# Reading a nanobody interface on VapC, change by change

The target is VapC, a bacterial ribonuclease.

Target sequence: MSAPPRRLLDSYAILVLLADEEGAARVADLLREAIETDVPLLVNEINVGEVYYIVARHRSLDDAERALDHLESLPVEVVGNTLDDVLDAARVKAKHPLSYADAFAVATAARFDATVVTGDREFEAVETIVDVEWI

The binder is a nanobody, numbered sequentially along its chain.

Starting sequence: QVQLQESGGGLVQAGGSLRLSCAASGSFSKIDGMGWYRQAPGKQRELLASIIGPAWTDYADSVKDRFTISRDNAKNTVYLQINSLKPEDTAVYYCNSLVEDYDDNVDDYWGQGTQVTVSS

Backbone model:
Amino acid sequence: MSAPPRRLLDSYAILVLLADEEGAARVADLLREAIETDVPLLVNEINVGEVYYIVARHRSLDDAERALDHLESLPVEVVGNTLDDVLDAARVKAKHPLSYADAFAVATAARFDATVVTGDREFEAVETIVDVEWI
Amino acid sequence: QVQLQESGGGLVQAGGSLRLSCAASGSFSKIDGMGWYRQAPGKQRELLASIIGPAWTDYADSVKDRFTISRDNAKNTVYLQINSLKPEDTAVYYCNSLVEDYDDNVDDYWGQGTQVTVSS
């Protein structure tokens, strides 16, 4: 008798969530479930930062601020990192062919016993250590 | 290193259409964004359309009714469908990609460009 596993969004999934109506429909069931159960989707603050600089660099700082405001309006819990949490992510980065930001998503999912939600095929390399929900 | 190769340009009569393609190849962790720019003689390069992540699109006001950006993530290819072409659309069209390597270095890469010429 256990609660269903939490879901953690990587940067790919955050960008899907922030897309226009057509893009956001890919994760609409996740958002609906989070609202209905009052259990927010998880994101690591590092992955929020990655989305921020991608938007800022590819579009503008103003667009990045609007993206952050949009994300804050959704049923999402932003998770911080202690030094121990950073070192957990670093150990993942050291062992697997992942970007550093993706290593935080993996380590955070392991910490919360959560499933990673992503469409980034880089996560195929870590399916032995975390559960992945593909979108 | 990453290489971007544009294709699909050419000569077309006003009112016509073209589909531009840009394929990314090389060694990288992920492509964070892709976009299309153009530069006409004597003008500054202008952003036309962009896609961040797999599906988050945006368009310049001047083209949003006529141009459509799309992405095939499996092929690392971005497309620009350009419809109802006008002589003022004549320009060199450039693909741009924001690419991240496994060491978290993020760099912009540009293709060499493909010429689009619209005759009246």

The site is mostly helical. VapC offers nonpolar side chains such as Leu15, Ile54 and Val55, a run of Arg57, His58 and Arg59, and acids including Glu50 and Asp102.

All structures and outcomes here are computed, not measured. Each variant changes the binder and is compared with the incumbent, the best design so far.

## Variant 1

Is binding gained or reduced with Gly33→Ser, Asp58→Glu and Asp104→Glu?

Prediction: Greatly reduced, with no reliable pose. Originally, Gly33 (CDR1) and Asp58 (CDR2) only graze VapC, while Asp104 (CDR3) hydrogen-bonds to the backbone of target Tyr100. Each replacement is larger, but none can be singled out.

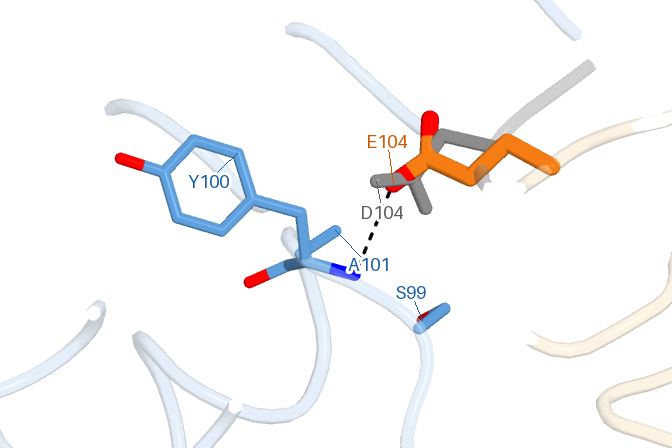
Asp104→Glu near VapC's Ser99 and Tyr100, with the old side chain gray, the new one orange and target residues blue. The close-ups each come from a single predicted structure, whose polar contacts are dashed; the discussion ignores those that don't recur across predictions.

## Variant 2

Weaker or stronger: the binder with Ile52→Asp, Glu100→Val and Asp104→Leu?

Prediction: Far weaker, and no convincing complex forms. Ile52 in CDR2 nestles against target Leu15, Val55, His58 and Arg59. Burying a carboxylate there is plausibly costly, though the two CDR3 changes may contribute.

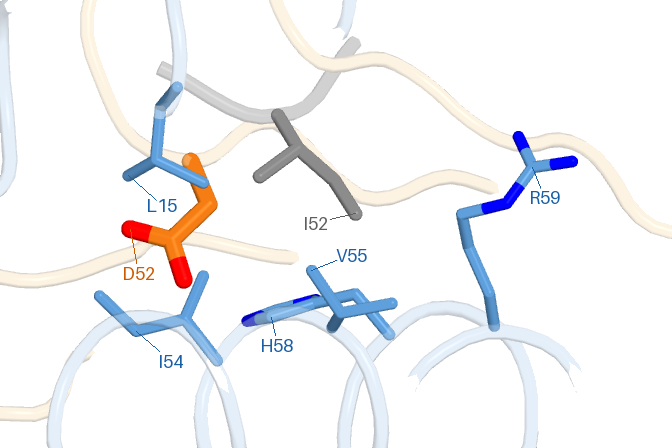
Ile52→Asp among VapC's Leu15, Val55, His58 and Arg59.

## Variant 3

What do Ile51→Pro and Gly53→Leu do to binding?

Prediction: They impair it severely, leaving the pose uncertain. Both original residues have little target contact, but they flank binder Ile52, so a distorted CDR2 backbone is one possible cause.

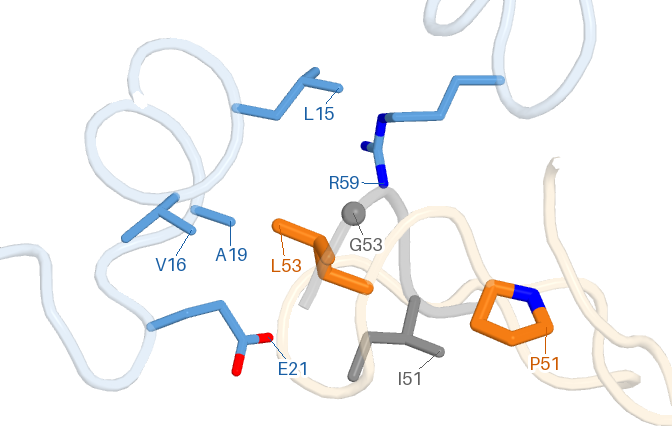
Ile51→Pro and Gly53→Leu near VapC's Leu15, Val16 and Arg59.

## Variant 4

Are Ile52→Val, Thr57→Trp and Leu98→Tyr tolerated without loss of affinity?

Prediction: No, much is lost, and no dependable pose emerges. In the incumbent, Thr57 skims target Asp20 and Arg59, and Leu98 rests on target Ile54 and Arg57. Two new aromatics might crowd the interface while position 52 shrinks.

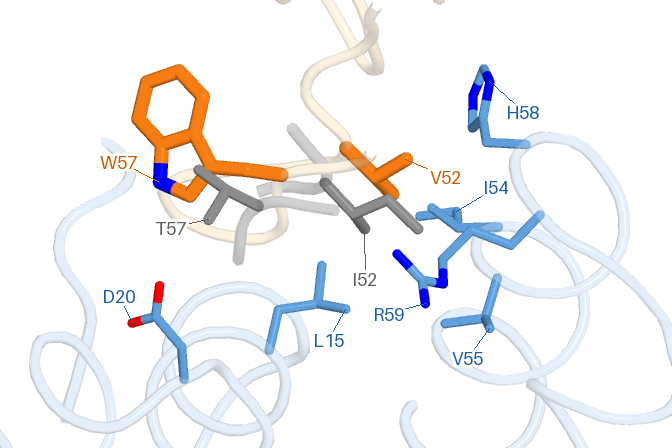
Ile52→Val and Thr57→Trp near VapC's Leu15, Asp20 and Arg59.

## Variant 5

If Met34→Trp and Trp56→Tyr were made, would binding suffer?

Prediction: No, it would improve, making this the incumbent. Position 34 keeps its backbone hydrogen bond to target His58. Tyr56 retains packing on target Leu15, Leu18 and Val55, trading Ala19 and Arg59 packing for Ala67 while keeping its backbone bond to Arg59. The smaller ring may seat better, but contacts elsewhere shift too, and neither change is tested alone.

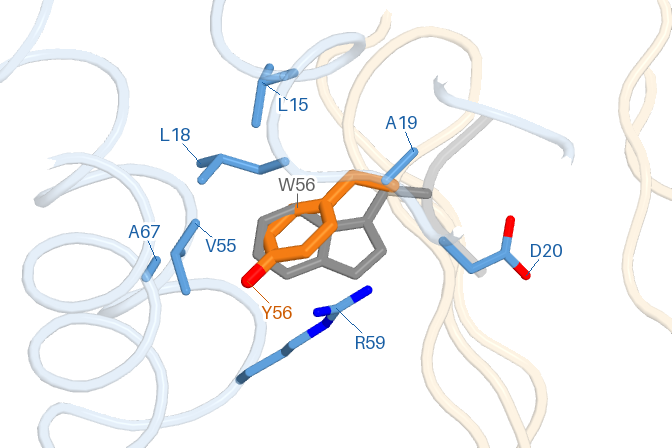
Trp56→Tyr beside VapC's Leu15, Leu18, Val55 and Ala67.

## Variant 6

Does Pro54→Thr raise or lower affinity?

Prediction: It lowers it. Proline lies against target Tyr12 and Val16, whereas threonine keeps only Tyr12. The ring probably provides both nonpolar surface and a firm shape for CDR2.

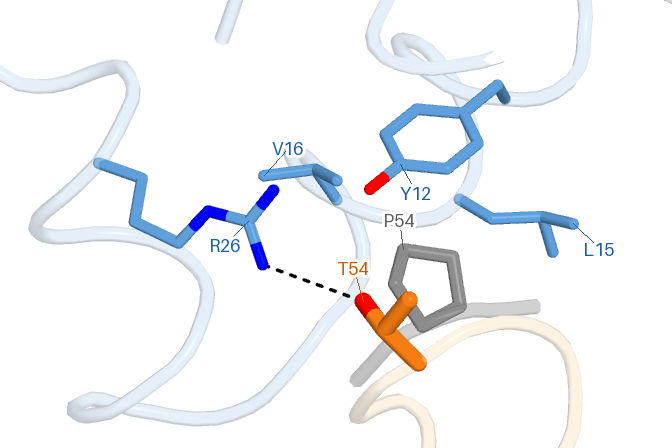
Pro54→Thr beside VapC's Tyr12 and Val16.

## Variant 7

Is the binder weaker or stronger with Ile52→Val and Thr57→Asn?

Prediction: Weaker. Val52 touches target Ile54 but loses target Val55, and Asn57 stays peripheral. Binder Lys30 gains salt bridges, yet these do not compensate, perhaps because valine fills the nonpolar patch less fully.

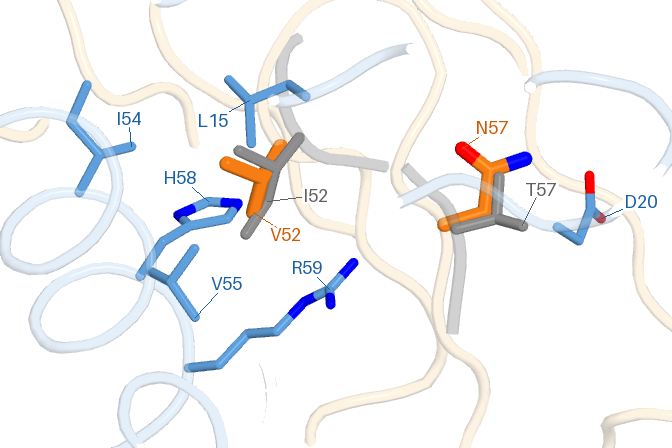
Ile52→Val and Thr57→Asn near VapC's Ile54, Val55 and Arg59.

## Variant 8

How do Gly33→Ala, Ala55→Val and Asp58→Glu affect binding?

Prediction: They enhance it, and all three carry forward. Ala33 settles on target His58, which glycine only brushed. Binder Val55 reaches target Val16 and Ala19, where alanine met Gly23, and Glu58 leans on target Arg59. Modest additions of packing surface probably help, though the credit cannot be divided.

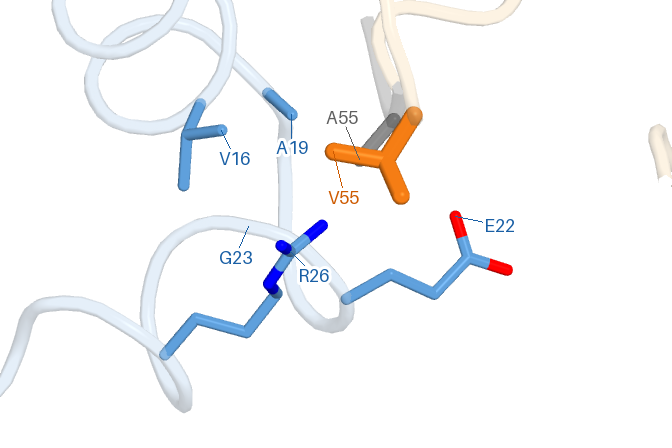
Ala55→Val near VapC's Val16, Ala19 and Gly23.

## Variant 9

Can the binder take Ile52→Lys without losing affinity?

Prediction: No, affinity falls sharply, with no credible pose. Lysine would bring a positive charge to isoleucine's place between target Leu15 and Val55, close to Arg59. This lone change suggests that the spot needs a nonpolar occupant.

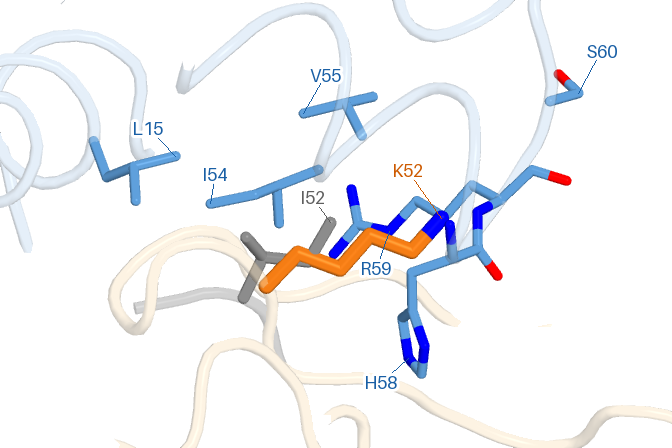
Ile52→Lys, laid onto the incumbent's pose, near VapC's Leu15, Val55 and Arg59.

## Variant 10

Would binding suffer with Asp108→Gly?

Prediction: Yes, it would. Asp108 in CDR3 forms a salt bridge with target Arg57, which glycine hardly touches. The missing charge pair is the likeliest explanation.

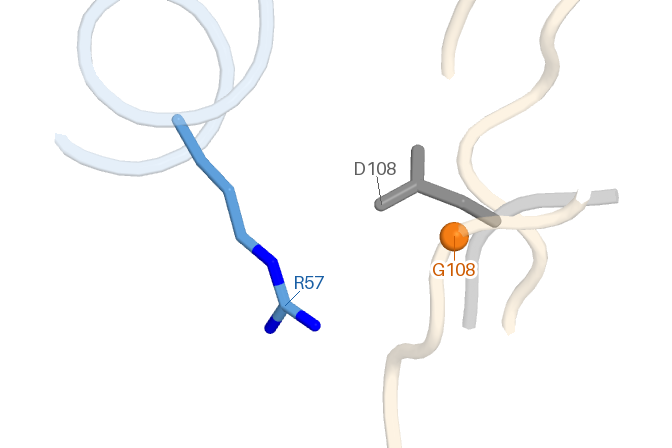
Asp108→Gly opposite VapC's Arg57.

## Variant 11

Is binding gained or reduced with Asp32→Leu?

Prediction: Gained, so Leu32 joins the incumbent. Both side chains sit against target Ile54 from CDR1. The partner is unchanged, but leucine's hydrocarbon presumably suits an isoleucine better than a water-seeking carboxylate does.

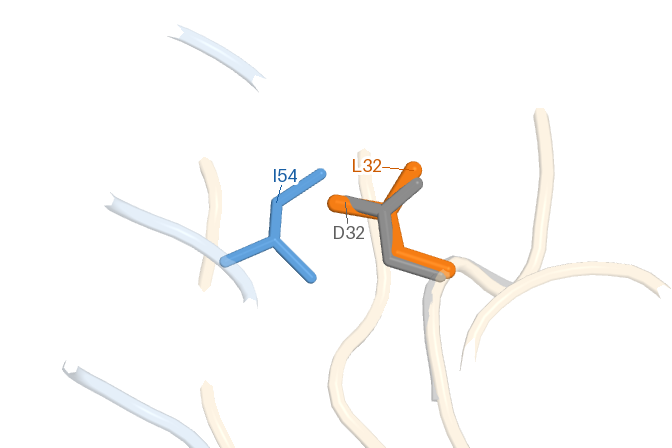
Asp32→Leu against VapC's Ile54.

## Variant 12

Weaker or stronger: the binder with Gly53→Glu, Glu58→Gln and Asp104→Glu?

Prediction: Neither; it is about the same, and the incumbent stays. Position 53 remains marginal. Gln58 replaces a like-charge encounter with target Asp63 by a hydrogen bond, and Glu104 preserves aspartate's contacts, including a salt bridge to target Lys93. However, binder Lys30 loses its bridges to target Asp102 and Glu122, so gains and losses may cancel.

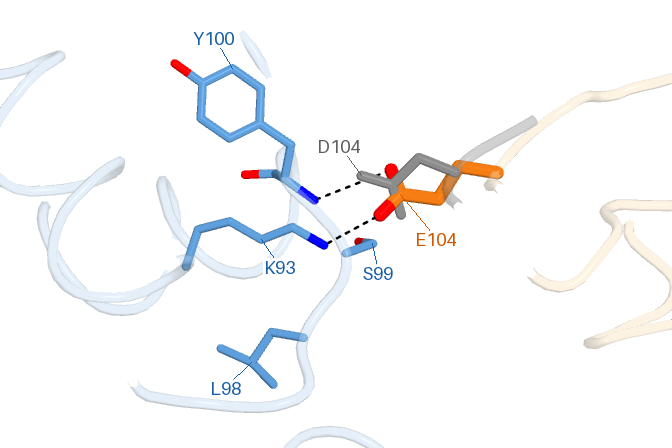
Asp104→Glu near VapC's Lys93, Ser99 and Tyr100.

## Variant 13

What do Pro54→Gly and Asp108→Phe do to binding?

Prediction: They impair it badly. Gly54 has no lasting hold on target Tyr12 or Val16. Phe108 lies against target Arg57 and His58 but cannot form the salt bridge. Both losses echo the earlier single changes at these positions.

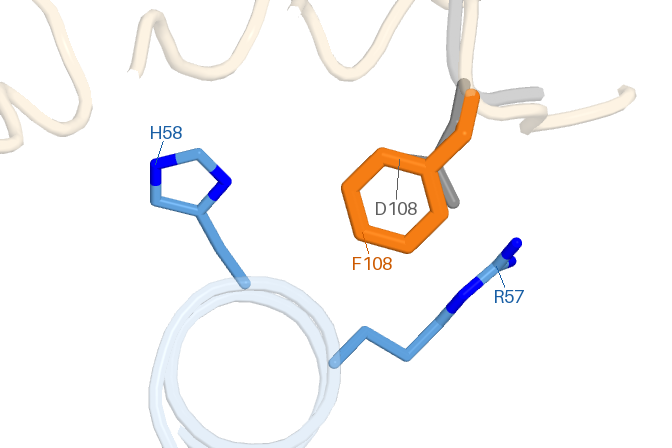
Asp108→Phe beside VapC's Arg57 and His58.

## Variant 14

Is Tyr56→Arg tolerated without loss of affinity?

Prediction: No, the loss is large and the pose unresolved. Tyrosine covers target Leu15, Leu18 and Ala19. A flexible, charged arginine is probably a poor match for that greasy surface, especially beside target Arg59.

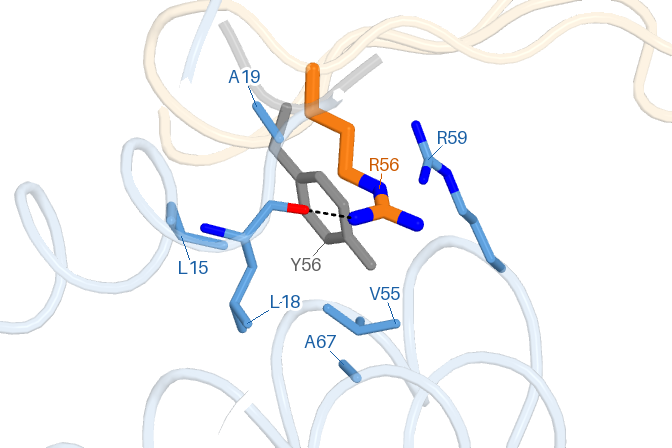
Tyr56→Arg near VapC's Leu15, Leu18, Ala19 and Arg59.

## Variant 15

If Leu32→Ile, Ile52→His and Asp108→Trp were made, would binding suffer?

Prediction: Yes, heavily, with no trustworthy pose. Together they reshape the contact with target Ile54, bring a polar ring to target Leu15 and Val55, and remove the bridge to target Arg57. Any of these could contribute.

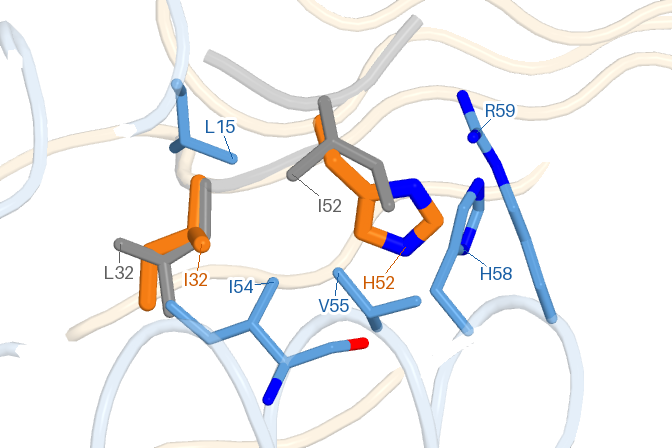
Leu32→Ile and Ile52→His, laid onto the incumbent's pose, near VapC's Leu15, Ile54 and Val55.

## Variant 16

Does Ala33→Gln raise or lower affinity?

Prediction: It lowers it steeply, and the binder finds no clear placement. Alanine's methyl group already meets target His58, so there is probably too little room for glutamine.

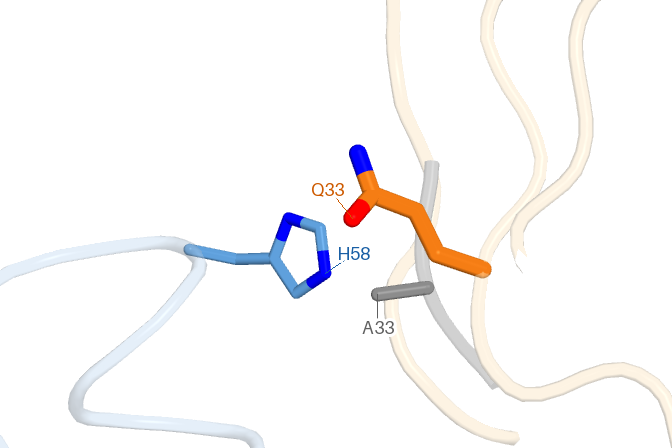
Ala33→Gln beside VapC's His58.

## Variant 17

Is the binder weaker or stronger with Leu98→Trp?

Prediction: Far weaker. Tryptophan keeps target Arg57 and adds packing and a hydrogen bond with His58, but abandons Ile54. Binder Val106 also loses its backbone bond to target Arg57, suggesting that the bulky ring displaces CDR3.

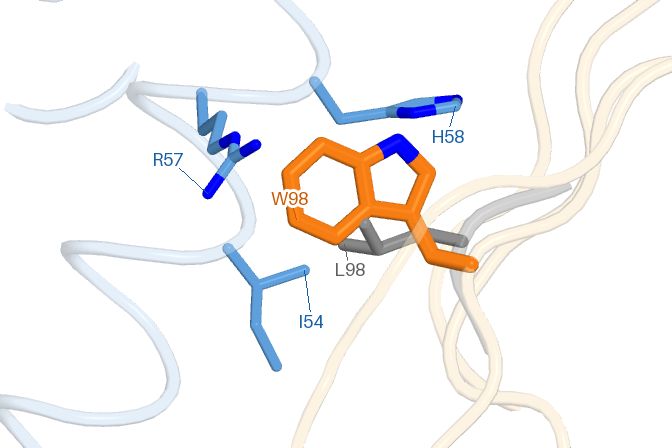
Leu98→Trp among VapC's Ile54, Arg57 and His58.

## The resulting design

The best design is variant 11, carrying Asp32→Leu, Gly33→Ala, Met34→Trp, Ala55→Val, Trp56→Tyr and Asp58→Glu. Its interface is confidently modelled, and it is predicted to bind far better than the starting nanobody.

Final sequence: QVQLQESGGGLVQAGGSLRLSCAASGSFSKILAWGWYRQAPGKQRELLASIIGPVYTEYADSVKDRFTISRDNAKNTVYLQINSLKPEDTAVYYCNSLVEDYDDNVDDYWGQGTQVTVSS

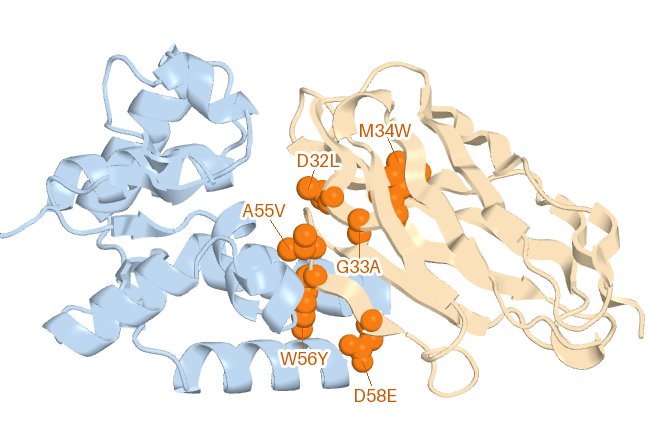
The final complex, with VapC pale blue, the binder pale orange and side chains that differ from the start as orange spheres.

## What VapC wants from a binder

The predictions favor a nonpolar CDR2 over the patch around target Leu15, Val16 and Val55: isoleucine at 52, proline at 54 and an aromatic at 56. Tyr56 and the binder's Val55 both belong to improved designs, though neither was isolated.

Facing target Ile54 and His58, they favor closely fitted side chains: leucine at 32 and 98, and a small residue such as alanine at 33.

Among the charged contacts, the acid at 108, paired with target Arg57, has the clearest support. The final model also pairs binder Lys30 with target Asp102, Asp120 and Glu122, and binder Asp104 with target Lys93, where glutamate appears acceptable too.

The predictions argue against charge at 52 or 56, replacing Pro54, removing the acid at 108, and extra bulk at 33 or 98.